Scientist: What surface of the target does this binder cover?

Colleague: An exposed strand of a Bacteroidaceae thioredoxin, with the neighbouring loops and helices. The structures and binding changes we discuss all come from computation, with nothing measured.

Scientist: The target sequence is MKKTITCILLTAGLTGYLSAQTPVQDKSDKNSGKVIRMDKQMFLDNIFDYTSGSTNWKYKGEKPAVIDFYATWCGPCRMVAPLLKSLAKEYKDRIAFYKVDTDKQKELSAVMGIQSLPTIIFIPKTGQPQIIIGAANKATFRKAIEEVLLKE

The starting binder, a 63-residue minibinder, is QYFFIMTREEFREFFKAAMEFAKEYFEDNKKNGDGEEDIDKFRRYAAEFMGDFYYERMKKREQ

The two are predicted to dock like this:
């Protein structure tokens, strides 16, 4: 039912006589609060299976998502990345954040019609995403999150 | 302006176009098996088409 491990260290000759105990933490999404590297298979499994032949967007995930399509050589992408990393911490447990290296994921990027970098896709649980292309500021990204992903 | 917003309503049109281009790519690759040159050609063709889409949207927003 519960597991308790306490590590109590005492000085001067009594140190270490007690059993070690560590509080059991509640389970949480260990990927929450981070921007997760996404490849083709992770996209197909968690976002949308574009190999299915469907042309109608239908998001597969349980939480809203933000996907940052970038490249390592892209200066504006480097400006955006820390803003999204900060937002991932701010919206921990509420929104899943991903990043896609377009040089490593050429098929996924081409299929999604990524033409300019960075391209950031804001995916609500239901309905159509919103896309922001280019170096926007953090307030602009937060507004998209609040209005597109969290308005209800 | 350093950024462009594609609205949720505009995404439907964008996504349909992207999926239609992807269908051509997958059909050609399944038949021929020589995908790497085809993906680069697909990316360039899609870039030209979707670039016009973005340019027209940006132009409308400046009016």
């Amino acid at each position: 039912m519960k597991k308790t491990i306490t590590c109590i260290l005492l000085t001067a000759g009594l140190t270490g006589y007690l059993s070690a105990q560590t509080p059991v933490q509640d389970k949480s999404d260990k990927n929450s609060g981070k921007v997760i590297r996404m490849d083709k298979q992770m996209f197909l499994d968690n976002i949308f299976d574009y190999t299915s032949g469907s042309t109608n967007w239908k998001y597969k995930g349980e939480k809203p998502a933000v996907i940052d399509f970038y490249a390592t050589w892209c200066g504006p992408c480097r400006m955006v990345a820390p803003l999204l990393k900060s937002l991932a911490k701010e919206y921990k447990d509420r929104i899943a954040f991903y990043k896609v290296d377009t040089d490593k994921q050429k098929e996924l990027s081409a299929v999604m019609g990524i033409q300019s970098l960075p391209t950031i896709i804001f995916i609500p649980k239901t309905g159509q995403p919103q896309i922001i292309i280019g170096a926007a500021n953090k307030a602009t990204f937060r507004k998209a999150i609040e209005e597109v992903l969290l308005k209800e | 302006q350093y950024f462009f917003i594609m609205t949720r309503e505009e995404f439907r049109e964008f996504f349909k176009a992207a999926m239609e281009f992807a269908k051509e790519y997958f059909e050609d690759n399944k038949k021929n098996g020589d995908g790497e040159e085809d993906i680069d050609k697909f990316r360039r063709y899609a870039a030209e088409f979707m670039g016009d889409f973005y340019y027209e949207r940006m132009k409308k927003r400046e009016q």

How do they meet?

Colleague: The binder's strand pairs with target I131 and I133, and its two helices lie alongside. Each variant is built on the incumbent, the best design so far. Replaced residues are always the binder's, and their contacts are the target's.

Scientist: M6 pairs backbones with I131, F14 rests on M112 and G113, and E48 has no steady partner. Is the M6L, F14N, E48A variant predicted to strengthen or weaken binding?

Colleague: To weaken it greatly, leaving no reliable pose. Polar asparagine may suit F14's nonpolar site poorly, but no replacement is isolated.

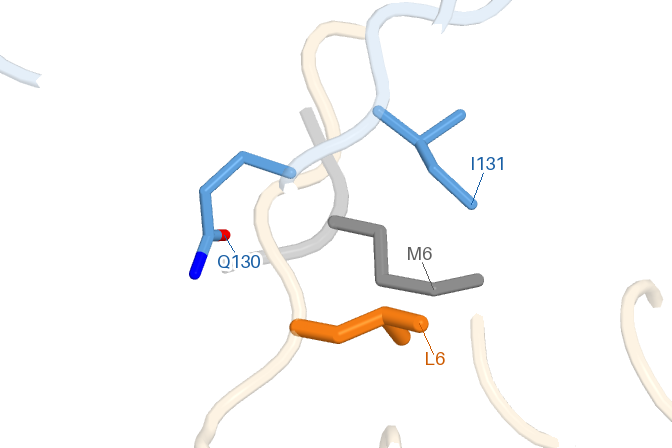
M6L beside target Q130 and I131, with the old side chain gray, the new one orange and target residues blue. The close-ups each come from a single predicted structure, whose polar contacts are dashed; the discussion ignores those that don't recur across predictions.

Scientist: R8 hydrogen-bonds to the T126 and Q128 backbone, F11 sits against W57, P129 and I131, and Y25 grazes E107. With R8M, F11Y and Y25D, is binding tightened or loosened?

Colleague: Much loosened, by the look of the prediction, with no trustworthy placement. Methionine cannot donate arginine's hydrogen bonds, which may contribute.

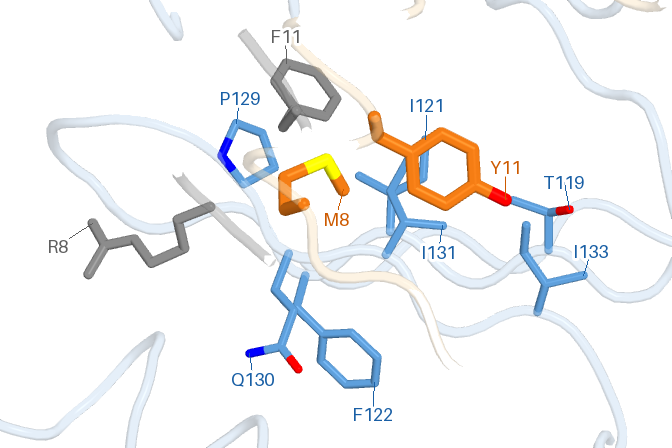
R8M and F11Y, overlaid on the earlier pose, near target P129, Q130 and I131.

Scientist: R8 also reaches Q130 and V148, while M19 covers Y50, T55 and V111. Does R8S with M19L improve binding, or is it a liability?

Colleague: A predicted liability. S8 bonds to the Q128 and P129 backbone but misses V148, L19 trades V111 for F48, and binder F15 loses T55 and N56. Shorter reach plausibly costs something.

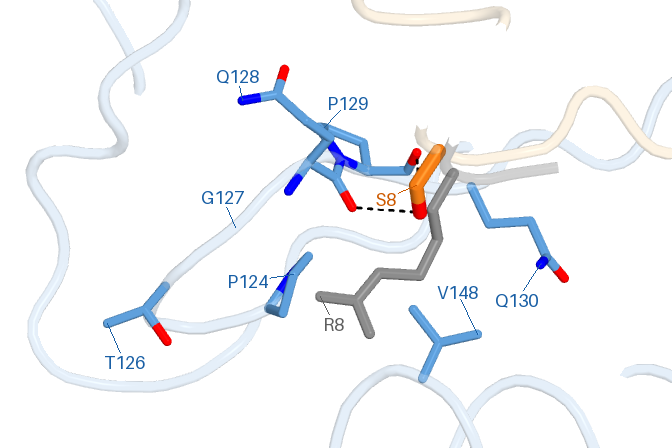
R8S near target Q128, P129 and V148.

Scientist: I5 lies on Q130, and F26 on Y50, E107 and V111. Tell me whether I5T, R8N and F26R leave binding better or worse than the incumbent's.

Colleague: Far worse, as modelled, and the pose is uncertain. Two nonpolar side chains turn polar as position 8 shortens, so several causes are possible.

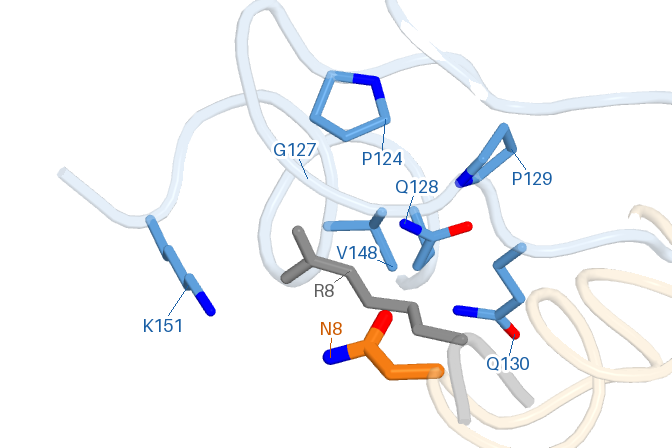
R8N, overlaid on the earlier pose, near target Q128 and V148.

Scientist: F15 nestles among F48, T55, N56, W57 and M112, sharing W57 with F11. Are F11Y, F15L and E48I predicted to strengthen or weaken binding?

Colleague: To weaken it sharply, with no dependable pose. Both phenylalanines at W57 change, so I suspect that nonpolar packing suffers.

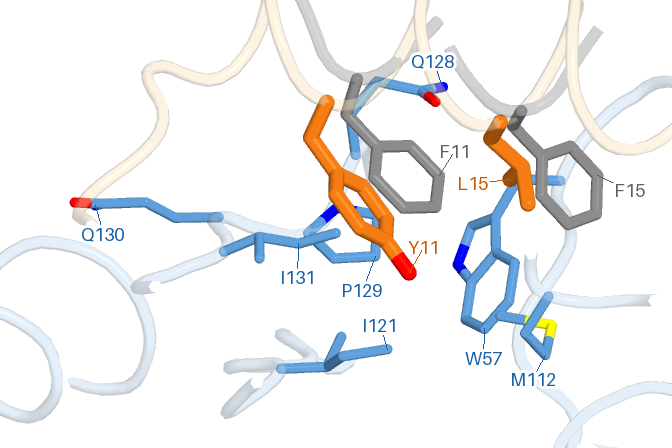
F11Y and F15L, overlaid on the earlier pose, near target W57, M112 and I131.

Scientist: K16 only brushes T55, and A47 brushes Q115. With F15Y, K16N and A47L, is binding tightened or loosened?

Colleague: Greatly loosened, the prediction suggests, and the binder has no clear position. A hydroxyl may fit F15's site badly, though the other replacements could matter.

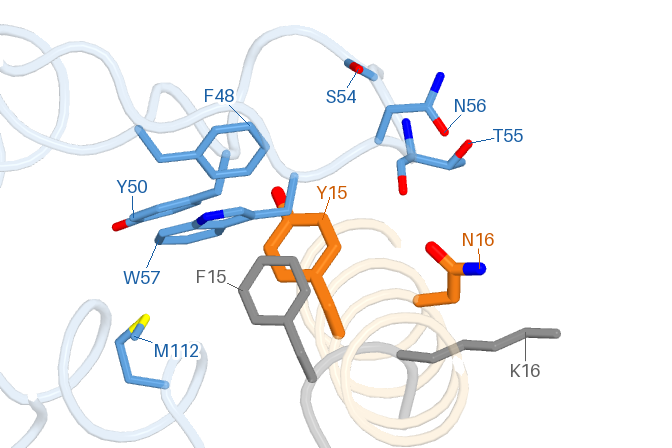
F15Y and K16N near target F48, T55 and W57.

Scientist: F4 pairs with I133 and rests against it. Do F4I, R8E and M19I improve binding, or are they a liability?

Colleague: A large predicted liability, without a credible pose. Glutamate offers no donor to the backbone carbonyls that R8 uses, which is one possible cause.

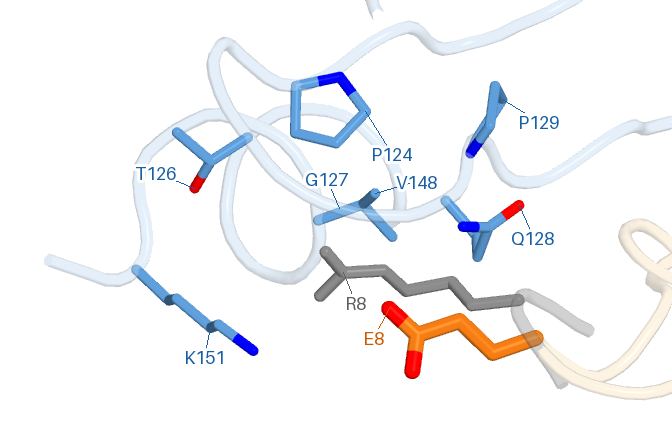
R8E, overlaid on the earlier pose, near target T126, Q128 and K151.

Scientist: R12 leans on Q128, and A46 skims Q115. Tell me whether I5L, R12Y and A46W leave binding better or worse.

Colleague: Far worse in the prediction, with the placement unresolved. Tryptophan might crowd the space that alanine occupies, but no contacts confirm it.

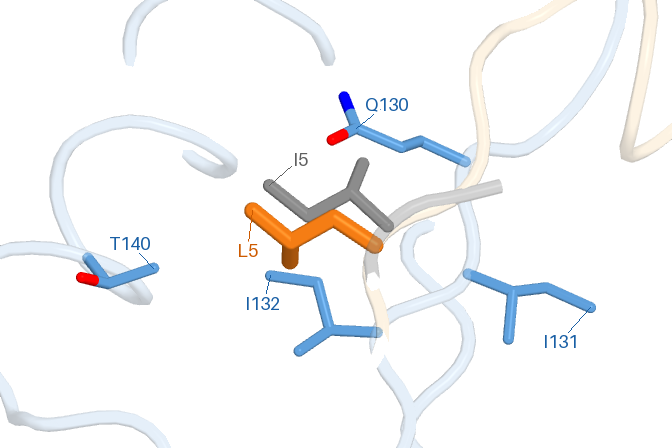
I5L, overlaid on the earlier pose, near target Q130 and I132.

Scientist: F42 sits on A110. Is the R8N, F15D, F42W variant predicted to strengthen or weaken binding?

Colleague: To weaken it severely, and no convincing pose emerges. Putting a charge in F15's largely nonpolar site is probably costly, whatever the others do.

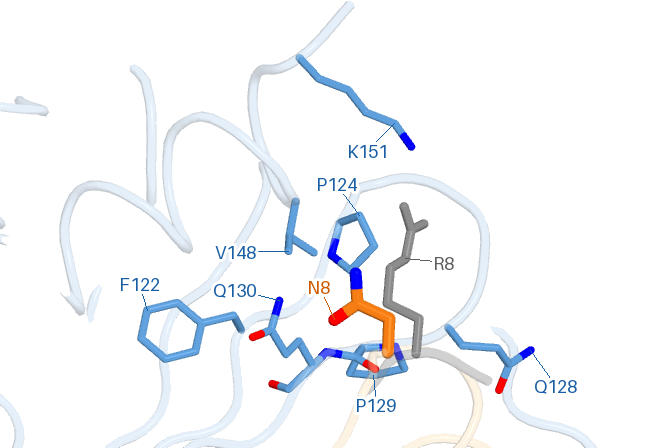
R8N, overlaid on the earlier pose, near target P124, Q128 and V148.

Scientist: G51 has no steady partner, and Y54 touches Q115 and I133. With G51K and Y54V, is binding tightened or loosened?

Colleague: Tightened, by the look of the model, so this becomes the incumbent. V54 keeps I133 and K51 grazes Q115. Elsewhere, binder F3 gains A135, and binder R43 gains a salt bridge to D103 and a hydrogen bond to T102. Replacing glycine may steady the helix, though the credit could belong to either replacement.

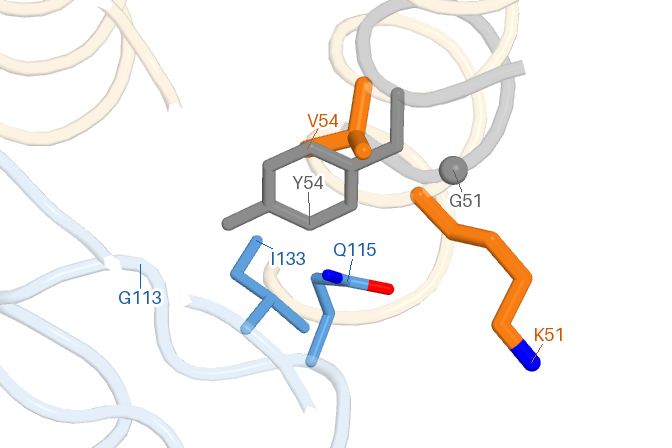
Y54V and G51K near target G113, Q115 and I133.

Scientist: Y2 lightly touches I133 through A135, A18 lightly touches V111 through G113, and A47 now rests on Q115. Do Y2L, A18E and A47V improve binding, or are they a liability?

Colleague: A large liability, as computed. L2 lands on K143 and E147, E18 meets V111, and V47 keeps Q115. Binder F3 loses I132, G134 and A135, while F4 moves onto Q130, I132 and A144. The strand seems displaced, perhaps because position 18 accommodates a charge poorly.

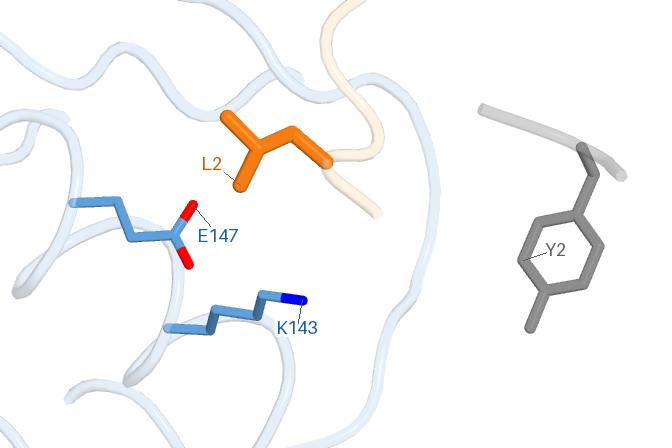
Y2L near target K143 and E147, with the old binder overlaid on the new pose.

Scientist: F3 covers I132, G134 through A136, and T140. R43 bonds to T102 and D103 but sits near positive K106, and E56 has no steady contact. Tell me whether F3Y, R43A and E56R leave binding better or worse.

Colleague: Better, by prediction, and all three carry forward. Y3 keeps the same partners, A43 only grazes K106 and A110, and R56 stays clear of the target. Relieving repulsion from K106 may outweigh the lost salt bridge.

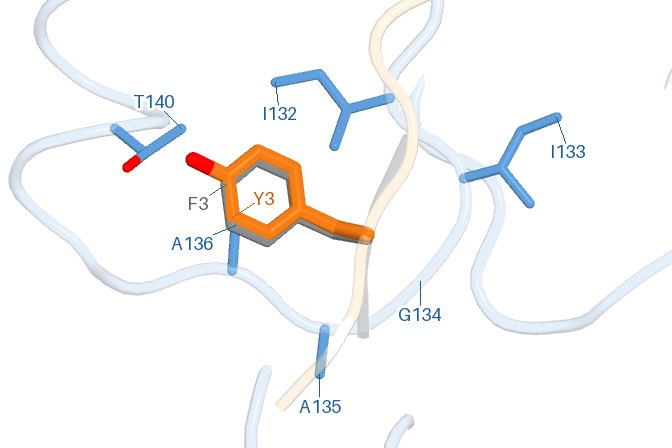
F3Y against target I132, G134, A136 and T140.

Scientist: F14 now rests on G113 and I131, while A18 and A22 just reach V111. Are F14Y, A18L and A22V predicted to strengthen or weaken binding?

Colleague: To weaken it. Y14 swaps its packing for a hydrogen bond to the M112 backbone, L18 meets M112, and V22 meets V111. Binder F11, F15 and M19 lose Q128, T55 and Y50 respectively, so the added bulk may prop the helix away.

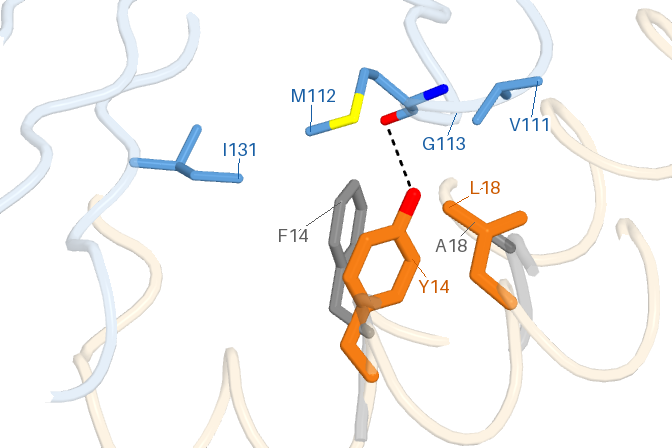
F14Y and A18L near target V111, M112, G113 and I131.

Scientist: I5 now touches Q130 and I132, F15 touches F48, T55, W57 and M112, and A46 touches A110. With I5V, F15Y and A46M, is binding tightened or loosened?

Colleague: Loosened, going by the model. V5 loses I132, Y15 loses M112, and M46 stays on A110. Both F15Y variants fare worse, which suggests an unwelcome hydroxyl, although neither isolates it.

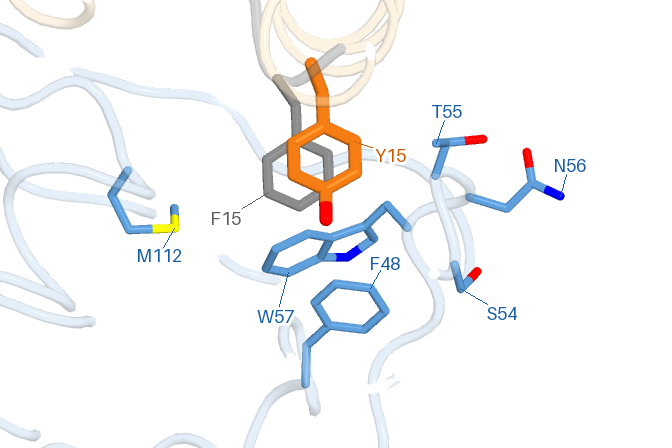
F15Y among target F48, T55, W57 and M112.

Scientist: F4 and M6 still pair with and rest on I133 and I131, and R12 leans on Q128. Do F4W, M6F and R12H improve binding, or are they a liability?

Colleague: Neither; the prediction is neutral, and the incumbent stays. W4 loses its packing, F6 shifts its packing to I133, and H12 skims N56 and Q128. Both backbone pairings survive, which may explain the tolerance.

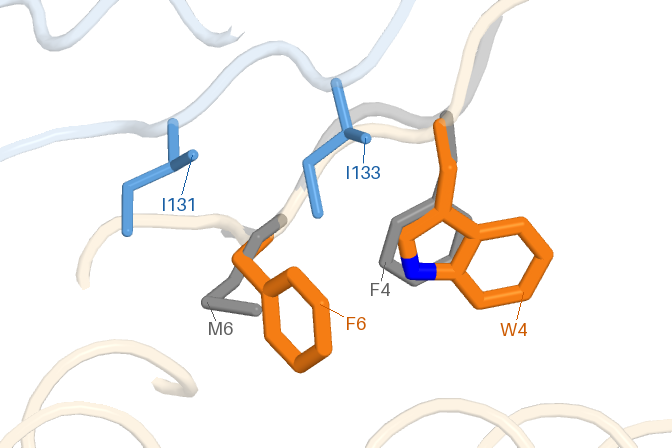
F4W and M6F beside target I131 and I133.

Scientist: M6 rests on I131, F26 now only grazes E107, and I39 grazes K106 and E107. Tell me whether M6I, F26L and I39V leave binding better or worse.

Colleague: Better, as predicted, making this the incumbent. I6 keeps the pairing and touches both I131 and I133. L26 settles on Y50 and V111, V39 on K106 and E107, and binder Y25 gains E107. Isoleucine suits strands, and the smaller side chains may let the helices sit closer.

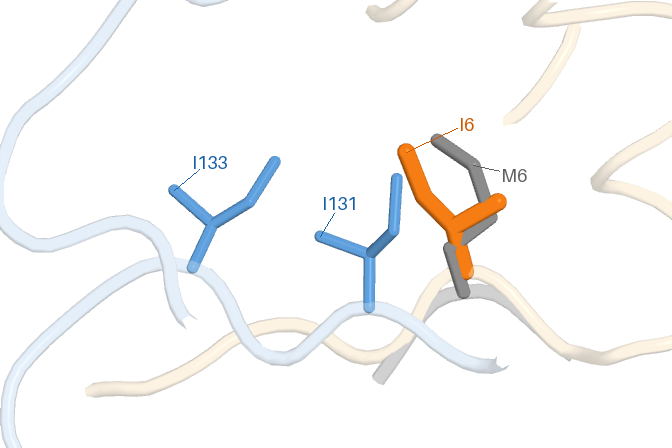
M6I against target I131 and I133.

Scientist: Y2 skims I133 through A135, A47 skims I114 and Q115, and R8 retains its backbone bonds and packing. Are Y2N, R8Q and A47R predicted to strengthen or weaken binding?

Colleague: Neither; predicted binding stays about the same, so they are not kept. N2 remains peripheral and R47 rests on Q115. Q8 loses T126 and Q130 but keeps V148 and the Q128 bond. A long hydrogen-bond donor may suffice there, even uncharged.

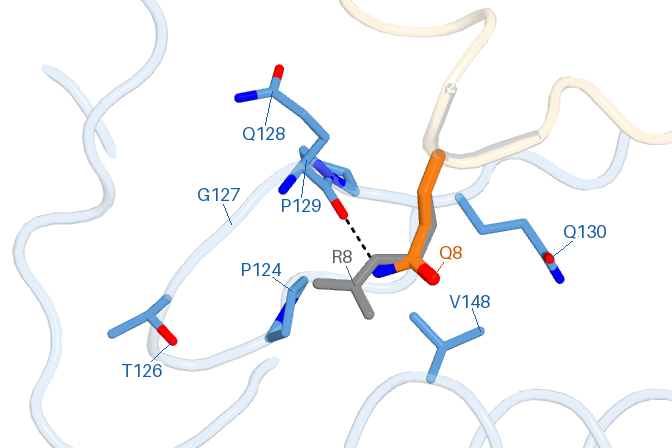
Glutamine from R8Q near target T126, Q128 and V148.

Scientist: Which design is best overall?

Colleague: The incumbent, carrying F3Y, M6I, F26L, I39V, R43A, G51K, Y54V and E56R. Its modelled interface is confident, and its predicted binding is far better than the start's.

Its sequence is QYYFIITREEFREFFKAAMEFAKEYLEDNKKNGDGEEDVDKFARYAAEFMKDFVYRRMKKREQ

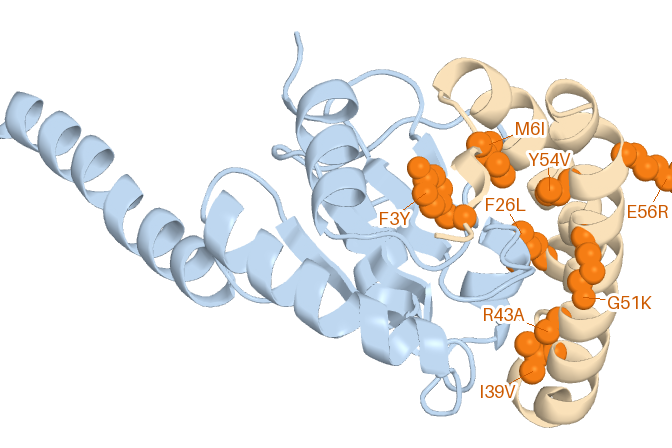
The final complex, with the target pale blue, the binder pale orange and side chains that differ from the start as orange spheres.

Scientist: So what does this target want from a binder?

Colleague: The predictions favor a strand whose positions 4 and 6 pair with target I133 and I131, with an aromatic at 3 over I132 and A136. They favor phenylalanines at binder 11, 14 and 15, covering target W57, I131, G113 and M112, and a long donor at 8 reaching Q128 and V148. Nonpolar side chains at binder 19, 26 and 42 cover target Y50 and V111. Near target K106, the best design has an acidic D40 and a small neutral residue at 43.

They disfavor polar groups on those phenylalanine positions, bulk or charge at 18, and short or acidic side chains at 8. Because the replacements come in groups, each single-position preference remains an inference.